# Nanobody design against a bacterial plasmid stabilization system protein

Target sequence: MHNIFYTPQAQKDLADIRDFIEKNDPEIAIKVIETIFFYINNLSLFPHIGKQSNSQLWCREIIEPTFRYRIIYEYDGTHVRVVAIFKYKNM

Starting nanobody, numbered sequentially like the target: QVQLQESGGGLVQTGGSLRLSCKASGRGFSKLNSAWSRQAPGKQREFVASISPSGGLTYYSGSVKGRFTVSRDNAKETVYLQMNDLKPEDSAVYYCAADRPIKLDFSEITTDYWGRGTQVTVSS

Folding the sequences together gives this model.
């Protein structure tokens, strides 16, 4: 099991995502955040499931496919650090 | 505190099916994420599948996607792994795990629970 930490940027990204969606639909904002966290939680057990990130060379990424977010993280053998979360375009 | 017990393992022929169960004792299992992993002799433990507390979200490793289905029955405090079209490379000890969902308040409390495992052997 691995503890998961968030950089200040990742915390801001999550808050910005929630705040943006919440203006129009608070229930959807909750659903989006819970969905992102479900995929992040898998890293606690299996930090190697992400592949090398195209956007950040020393990081790995996983894809949240429902709302289409990229989740960028680092793994140093002991801790998982989520670095950034952002919506991605197909392709 | 939650304790997990796997069952349903055994010997099965290639192409066969097995259903694993992970039964929880203690309070609050229905509020936890749950996952299956497996470990074959001489190999590292690998992710198999995971499921959200409500059962509405699932995630599968590429090696089992399309053949395995994770589900849960929260009234019975049980998570299942239906394994179809089994192959010799699926032979392993299968472990059940559970973990608290992360919340937006960024509390770093992460708790995990592991079962003792159940052996699955797929013969040629």
């Amino acid at each position: 099991m691995h503890n998961i930490f968030y950089t200040p940027q990742a915390q801001k990204d999550l808050a910005d995502i929630r705040d943006f969606i919440e203006k129009n639909d608070p229930e959807i904002a909750i659903k989006v955040i819970e969905t992102i966290f479900f995929y992040i939680n898998n890293l606690s057990l299996f930090p190697h499931i992400g592949k090398q990130s195209n956007s950040q060379l020393w990081c790995r990424e996983i894809i949240e496919p429902t709302f289409r977010y990229r989740i960028i993280y680092e793994y140093d053998g002991t801790h998982v650090r989520v670095v950034a979360i952002f919506k991605y375009k197909n392709m | 505190q939650v304790q997990l017990q796997e069952s349903g393992g055994g010997l099965v022929q290639t192409g066969g099916s097995l259903r694993l169960s992970c039964k929880a004792s203690g309070r609050g299992f229905s509020k936890l994420n749950s996952a299956w992993s497996r470990q074959a002799p001489g190999k590292q433990r690998e992710f198999v599948a995971s499921i959200s507390p409500s059962g509405g979200l699932t995630y599968y490793s590429g090696s089992v996607k399309g053949r395995f289905t994770v589900s849960r029955d929260n009234a019975k405090e049980t998570v299942y792994l239906q394994m179809n079209d089994l192959k010799p490379e699926d032979s392993a000890v299968y472990y059940c795990a559970a973990d608290r969902p992360i919340k937006l308040d960024f509390s770093e409390i992460t708790t995990d629970y592991w079962g003792r495992g159940t052996q699955v052997t797929v013969s040629s």

Every structure here is a computer model, and every binding outcome is a prediction drawn from those models.

## CDR2 and the target's N-terminus

Trial 1 makes the CDR2 substitution I51Y, and the nanobody is predicted to bind far worse than the starting design, which remains the baseline. Binder Ile51 only grazes target Phe38, yet with tyrosine there the model cannot place the binder reliably. So faint a contact hardly explains the loss. Ile51 may instead support the loop from within, where a large ring would fit poorly.

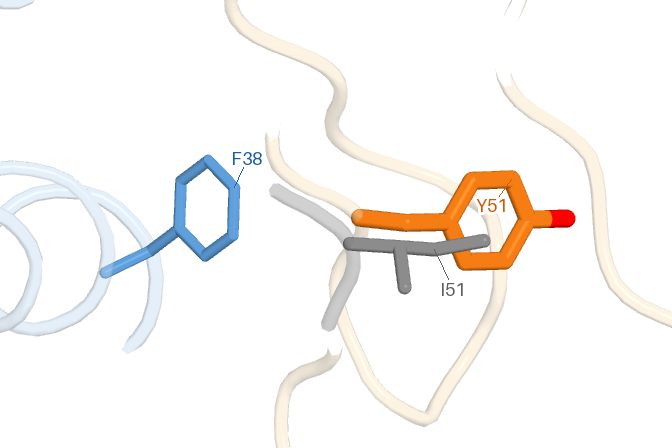
I51Y near target Phe38, with the old side chain in gray, the new one in orange and the target in blue. Only one of the repeated predictions is pictured each time, with dashes for its possible hydrogen bonds; the text goes by what most predictions agree on, which may be fewer bonds.

Trial 2, D112A in CDR3, ranks better and becomes the baseline. Both the aspartate and the alanine rest against target Met1, so the gain involves no new partner. A small nonpolar side chain probably suits the methionine better than a carboxylate, which is costly to shield from water.

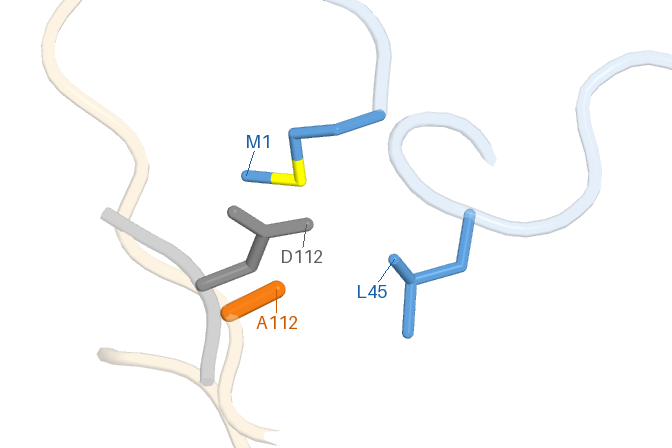
D112A beside target Met1 and Leu45.

## The helical face around Phe37, Phe38 and Asn41

Trial 3 combines D99H, R100S and I102Y in CDR3 and is predicted to bind worse. In the baseline, binder Asp99 hydrogen-bonds to target Asn41 and Ser44, while histidine merely lies against Met1 and Asn41. Binder positions 100 and 102 also lose their backbone hydrogen bonds to Asn41, and Tyr102 leans toward target Tyr6 and Phe37. Dismantling this polar network is a likely cause, though no single substitution can be blamed.

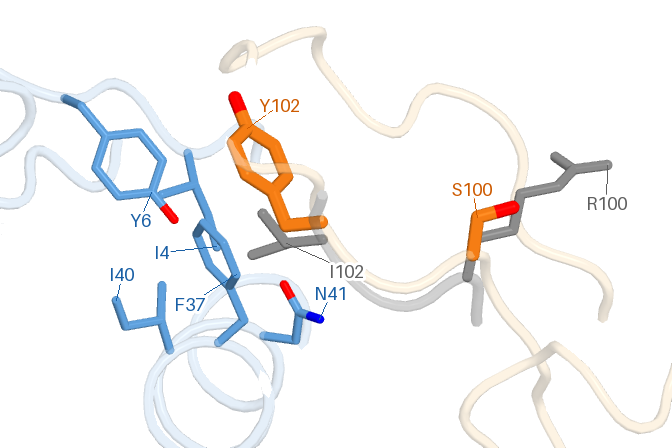
I102Y and R100S with target Ile4, Tyr6, Phe37, Ile40 and Asn41.

With L57N and R100K, trial 4 ranks about the same, and the baseline stays. Binder Asn57 keeps the leucine's contact with target Phe38 but gives up Thr35. Lys100 preserves the binder's hydrogen bond to target Asn41, which comes from the backbone and so need not depend on arginine.

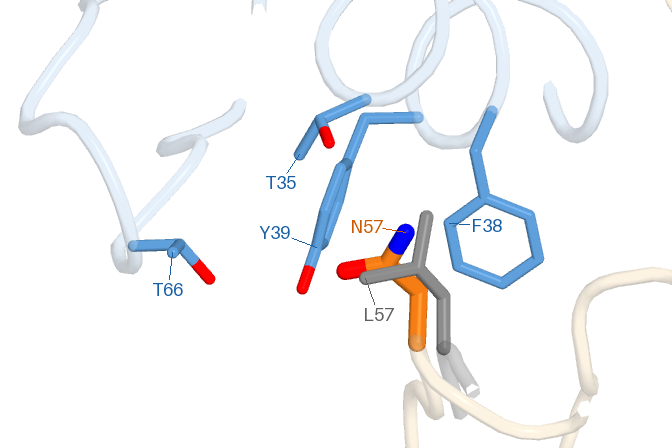
L57N with target Thr35, Phe38, Tyr39 and Thr66.

Trial 5 pairs I51Q with L57Y, and the design ranks worse. Binder Gln51 brushes target Phe38 as the isoleucine did. Tyr57 retains the leucine's contacts, reaches target Glu34 and hydrogen-bonds to Thr35, and binder Tyr59 gains target Asn42. These added contacts do not explain a decline, but a second setback involving position 51 fits a structural role for its isoleucine.

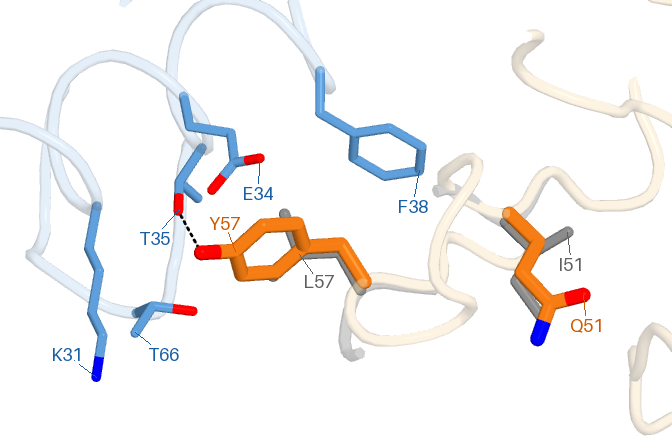
L57Y and I51Q with target Lys31, Glu34, Thr35, Phe38 and Thr66.

Trial 6 tries L57Y with L104M, and predicted binding is essentially unchanged, so neither is kept. Binder Tyr57 again hydrogen-bonds to target Thr35. Met104 stays on target Phe37 while exchanging Arg18 for Leu14 and Ala15, and binder Asn33 gains a bond to target Asn41. Since tyrosine is tolerated here, I51Q becomes the likelier liability in trial 5.

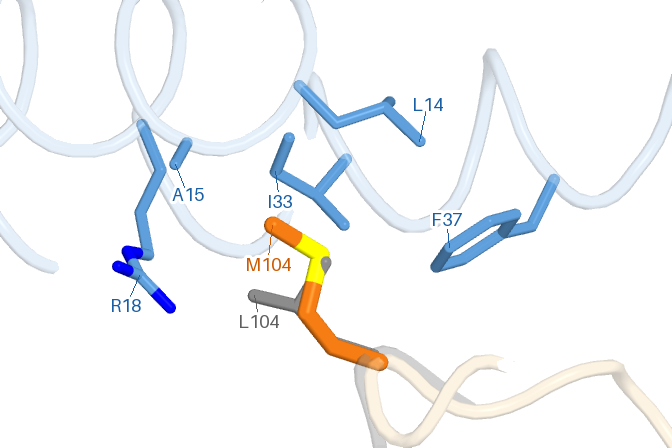
L104M among target Leu14, Ala15, Arg18, Ile33 and Phe37.

In trial 7, K103W alone is predicted to bind worse. The binder's lysine scarcely reaches target Phe37, whereas tryptophan settles against both Ile33 and Phe37, and binder Ile102 picks up target Ile4. However, the backbone of binder Arg100 loses its bond to target Asn41. The large ring may win its hydrophobic contact at the cost of displacing the loop.

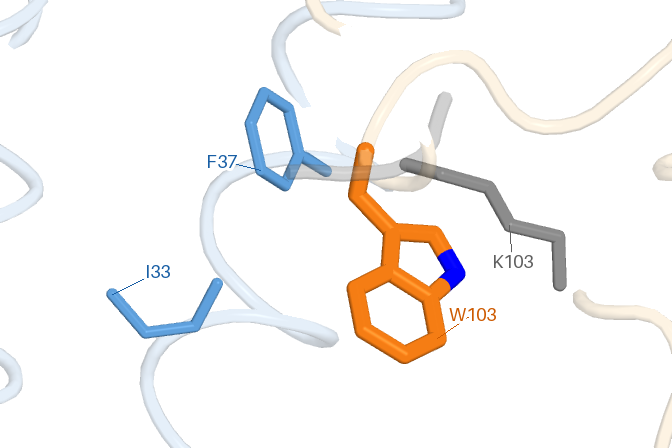
K103W against target Ile33 and Phe37.

## CDR3 between the helical face and the N-terminal segment

Trial 8 introduces D99R, F106Y and E108R, which together rank worse. Binder Arg99 reaches target Met1 and Leu45 and keeps the bond to Ser44, but loses the one to Asn41. Tyr106 gains a hydrogen bond to target Gln11 while leaving Leu14, and Arg108 abandons the glutamate's contact with target Phe5. Binder Arg100 also loses its Asn41 bond, and Ile102 slips off target Phe37 and Ile40. The weakened hold on the helical face may outweigh the gains.

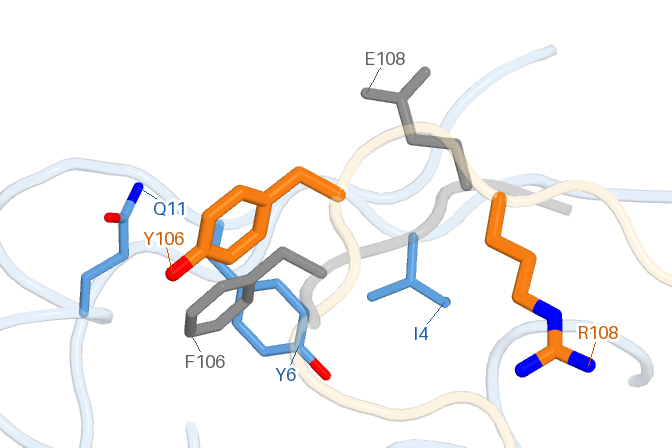
F106Y and E108R with target Ile4, Tyr6 and Gln11, the old binder superimposed on the new pose.

Trial 9, with L57I, K103G and T110L, is predicted to bind better, and all three enter the baseline. Binder Ile57 covers target Thr35 and Phe38 as leucine did, and Gly103 remains at the fringe of Phe37. Leu110 replaces the threonine's hydrogen bond to target Asn3 with nonpolar contact and stays against Met1. Elsewhere, binder Asn33 bonds to target Asn41 and binder Leu104 reaches target Ile33. A more hydrophobic partner for Met1 or a more flexible loop could each help, but their effects cannot be separated.

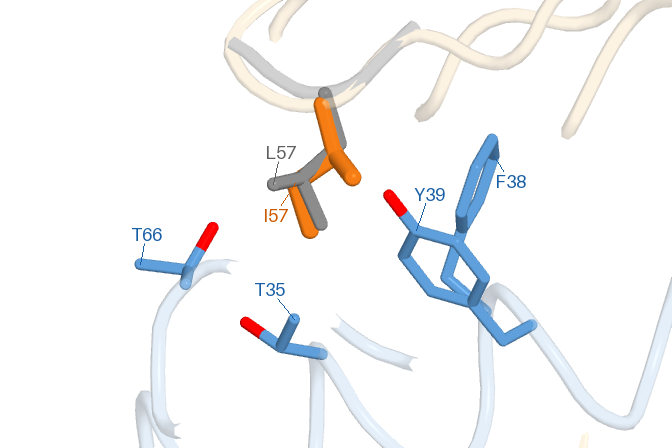
L57I with target Thr35, Phe38, Tyr39 and Thr66.

For trial 10, D99I and I102Y, the prediction is far worse binding. Binder Ile99 touches target Met1 and Leu45 but cannot replace the aspartate's hydrogen bonds to Asn41 and Ser44. Tyr102 keeps its backbone bond to Asn41 and adds a bond to the backbone of target Ile4, while shifting from Ile40 toward Ile4 and Tyr6. Binder Asn33 loses Asn41, and Leu110 loses target Asn3. Nonpolar contact at 99 seems a poor exchange for hydrogen bonds, although Tyr102 also featured in trial 3 and may share the blame.

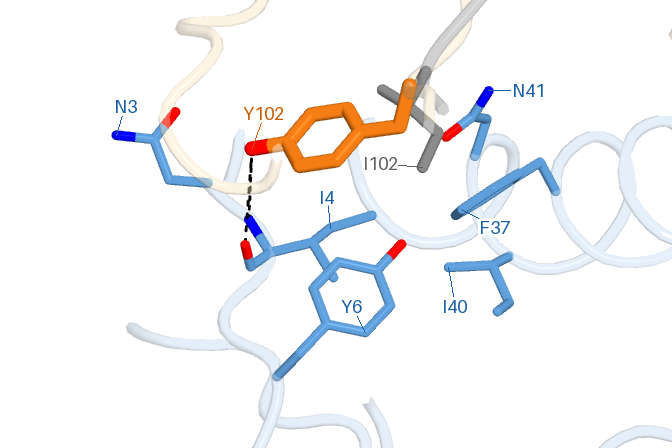
I102Y with target Asn3, Ile4, Tyr6, Phe37, Ile40 and Asn41.

Trial 11 brings together I57F, I102T and A112L and ranks far worse. No dependable binding arrangement emerges, so there are no new contacts to read. In the baseline, these binder positions meet target Thr35 and Phe38, the Phe37 to Asn41 stretch, and Met1, respectively. Position 57 has already tolerated a ring, which tentatively points to the loss of hydrophobic surface at 102 or the extra bulk at 112.

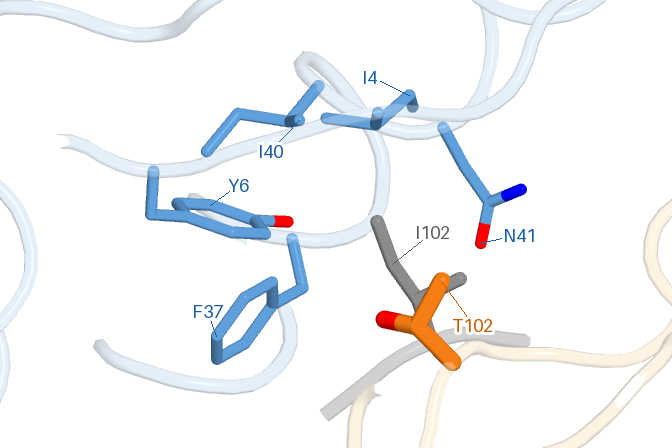
I102T with target Ile4, Tyr6, Phe37, Ile40 and Asn41, the variant overlaid on the earlier pose.

## CDR1 and the Asn41 and Ser44 site

Trial 12 makes N33L and D99K. It ranks better, and both are carried forward. Binder Leu33 gives up the asparagine's hydrogen bond and lies against target Phe38 and Asn41. Lys99 keeps the bonds to Asn41 and Ser44, adds one to the Asn41 backbone, and contacts target Met1 and Leu45. In CDR2, the backbone of binder Thr58 now bonds to target Tyr39 and Tyr59 gains Phe38 and Asn42, although binder Ile102 loses its side-chain contacts with Phe37, Ile40 and Asn41.

Lysine's hydrocarbon stem and amino tip appear to serve both halves of this site. Histidine, arginine and isoleucine also reached Met1, but each dropped the Asn41 bond. Leu33 may nevertheless account for some or all of the gain.

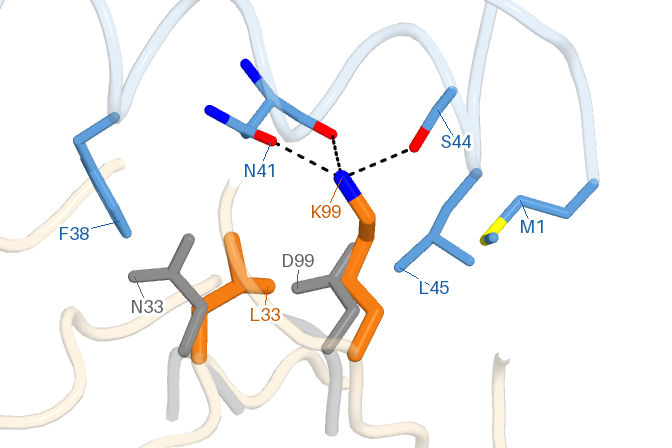
D99K and N33L with target Met1, Phe38, Asn41, Ser44 and Leu45.

## The margins of the interface

K31S and S52N, in trial 13, leave the ranking about where it was and are not adopted. Binder position 31 makes no lasting contact as either lysine or serine. Asn52 sits against target Phe38 just as the serine does, so swapping one small polar residue for another appears to matter little.

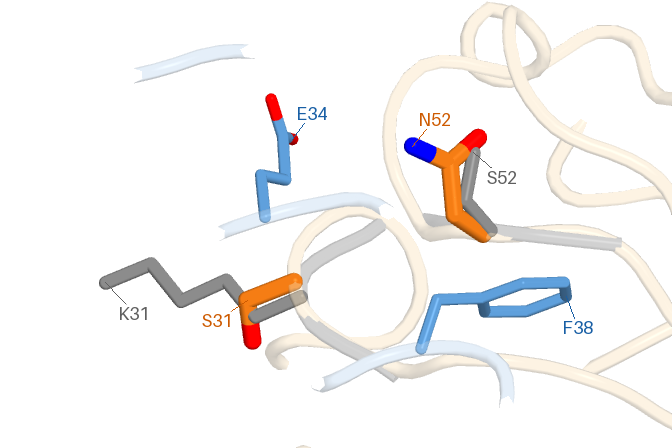
S52N and K31S near target Glu34 and Phe38.

Trial 14 tests E108R alone, and the design is predicted to bind about as well as the baseline, which stands. Neither side chain engages the target consistently in this background, which probably explains why reversing the charge has so little effect.

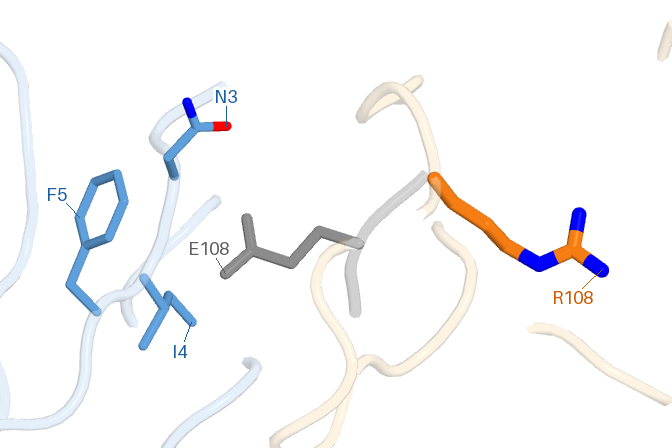
E108R near target Asn3, Ile4 and Phe5.

## The Met1 patch and the Tyr39 side

Trial 15 combines T58N and A112Y and ranks far worse. Binder Asn58 retains the backbone bond to target Tyr39. Tyr112 extends beyond target Met1 to touch Leu45 and bond to Ser44, both partners of binder Lys99. Meanwhile, Lys99 loses Met1 and binder Tyr59 loses target Asn42. Crowding at 112 would fit both alanine's advantage and the outcome with leucine in trial 11, though neither larger residue is tested alone.

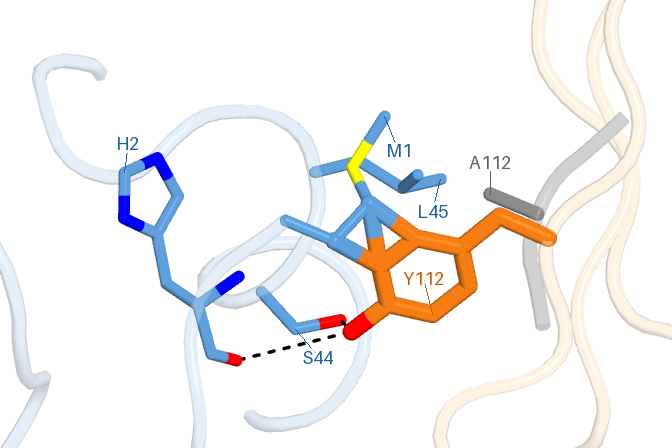
A112Y with target Met1, His2, Ser44 and Leu45.

In trial 16, G56P and Y59N yield a design predicted to bind worse. Binder Pro56 loses the glycine's faint contact with target Lys31. Binder Tyr59 spans target Phe38, Tyr39, Asn42 and Ile49, whereas asparagine keeps only Tyr39 and a new hydrogen bond to Asn42. Binder Leu33 also leaves Phe38, and Leu110 leaves target Asn3. The bond probably cannot repay the loss of a broad aromatic surface, and proline may also constrain the loop.

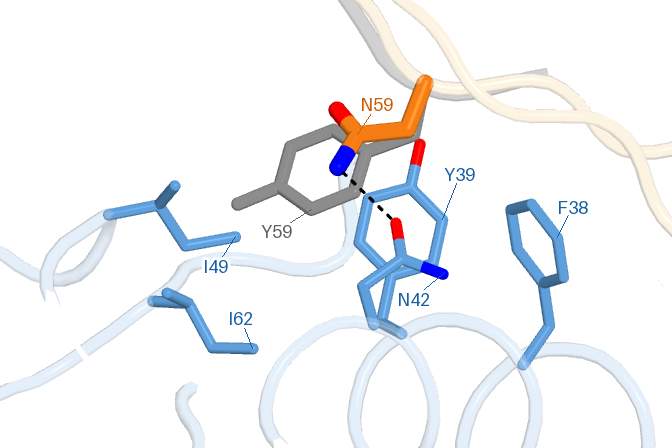
Y59N with target Phe38, Tyr39, Asn42, Ile49 and Ile62.

Trial 17 groups S52N, E108R and T111I, with no appreciable change in rank, so the baseline is retained. Binder Asn52 again meets target Phe38, Arg108 just brushes target Asn3, and Ile111 is as marginal to target Met1 as the threonine was. These positions seem too lightly engaged for the substitutions to matter.

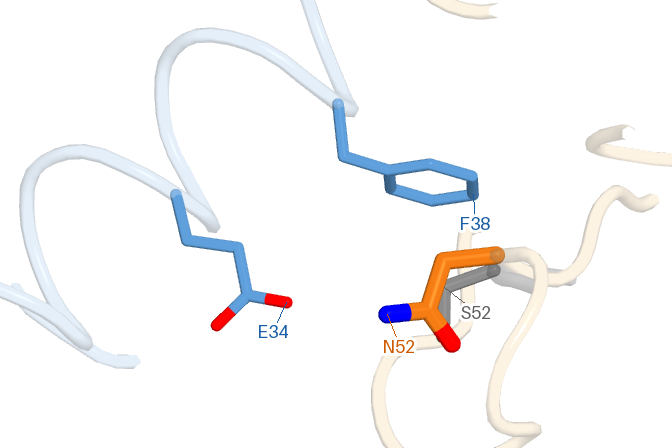
S52N beside target Glu34 and Phe38.

Trial 18, Y59V with P101T, is predicted to bind far worse. Binder Val59 reaches target Phe38 and Tyr39 but not Asn42 or Ile49, while Thr101 sits closer to target Asn41 than the proline did. The whole binder shifts: its Phe47 loses target Ile49, Thr58 loses its Tyr39 bond, and Lys99 loses Met1. As in trial 16, a smaller residue at 59 accompanies a decline, although removing the proline could also loosen CDR3.

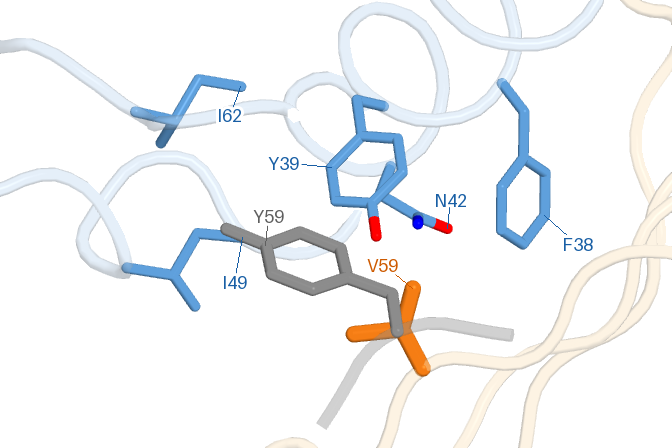
Y59V with target Phe38, Tyr39, Asn42, Ile49 and Ile62.

With L33T, A97D and K99D, trial 19 ranks far worse, and the modelled complex is too uncertain to interpret. The substitutions remove the binder leucine that covers target Phe38 and the lysine that bonds to Asn41 and Ser44. They also put a charge at binder position 97, close to hydrophobic target Leu45. Earlier baselines accommodated Asp99, so that reversion alone is unlikely to explain the collapse.

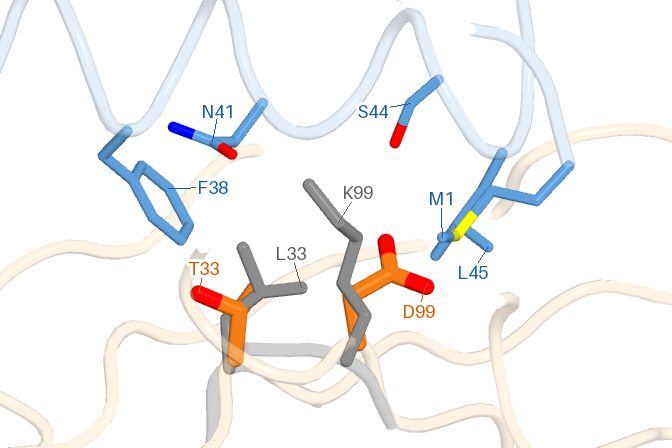
K99D and L33T with target Met1, Phe38, Asn41, Ser44 and Leu45, the variant overlaid on the earlier pose.

## The resulting complex

The best design is the one from trial 12, carrying N33L, L57I, D99K, K103G, T110L and D112A. It ranks far better than the starting nanobody, and its interface is predicted with confidence.

Final sequence: QVQLQESGGGLVQTGGSLRLSCKASGRGFSKLLSAWSRQAPGKQREFVASISPSGGITYYSGSVKGRFTVSRDNAKETVYLQMNDLKPEDSAVYYCAAKRPIGLDFSEILTAYWGRGTQVTVSS

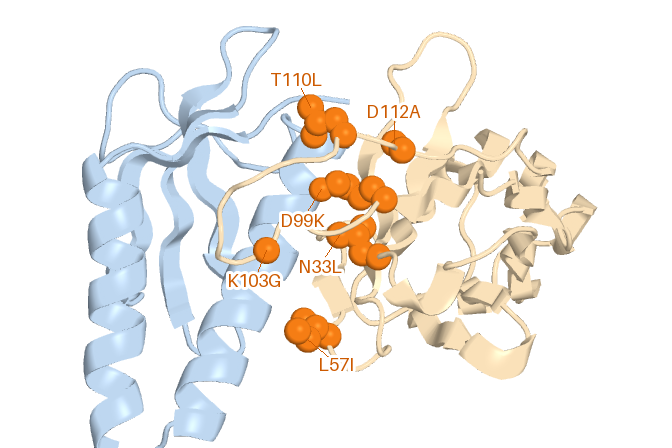
The final complex, with the target in pale blue, the binder in pale orange and the side chains that differ from the start as orange spheres.

## What this target wants from a binder

The predictions favor nonpolar cover around target Phe38 together with hydrogen bonds to Asn41, Asn42 and Ser44. At binder position 99, they favor a side chain that bonds to both Asn41 and Ser44, with lysine also reaching Met1 and Leu45. Binder Ser50 bonds to Asn42, and the backbones of Ile102 and Thr58 bond to Asn41 and Tyr39.

Around target Phe38, the favored binder has a broad aromatic ring at 59 and aliphatic residues at 33 and 57, though 57 tolerates some variety. Binder Leu104 covers target Phe37, while Ala35 and the framework residues Ser37, Phe47 and Trp114 surround target Phe46. Beside target Met1, the models favor leucine at binder position 110 and a small, uncharged residue at 112.

They disfavor replacing binder Ile51 or Ile102, shrinking Tyr59, and adding bulk at 103 or 112, though much of that evidence comes from combined substitutions. The changes tried at 31, 52, 108 and 111 offer little. In these models, new contacts seldom pay when they come at the expense of the hydrogen bonds to target Asn41.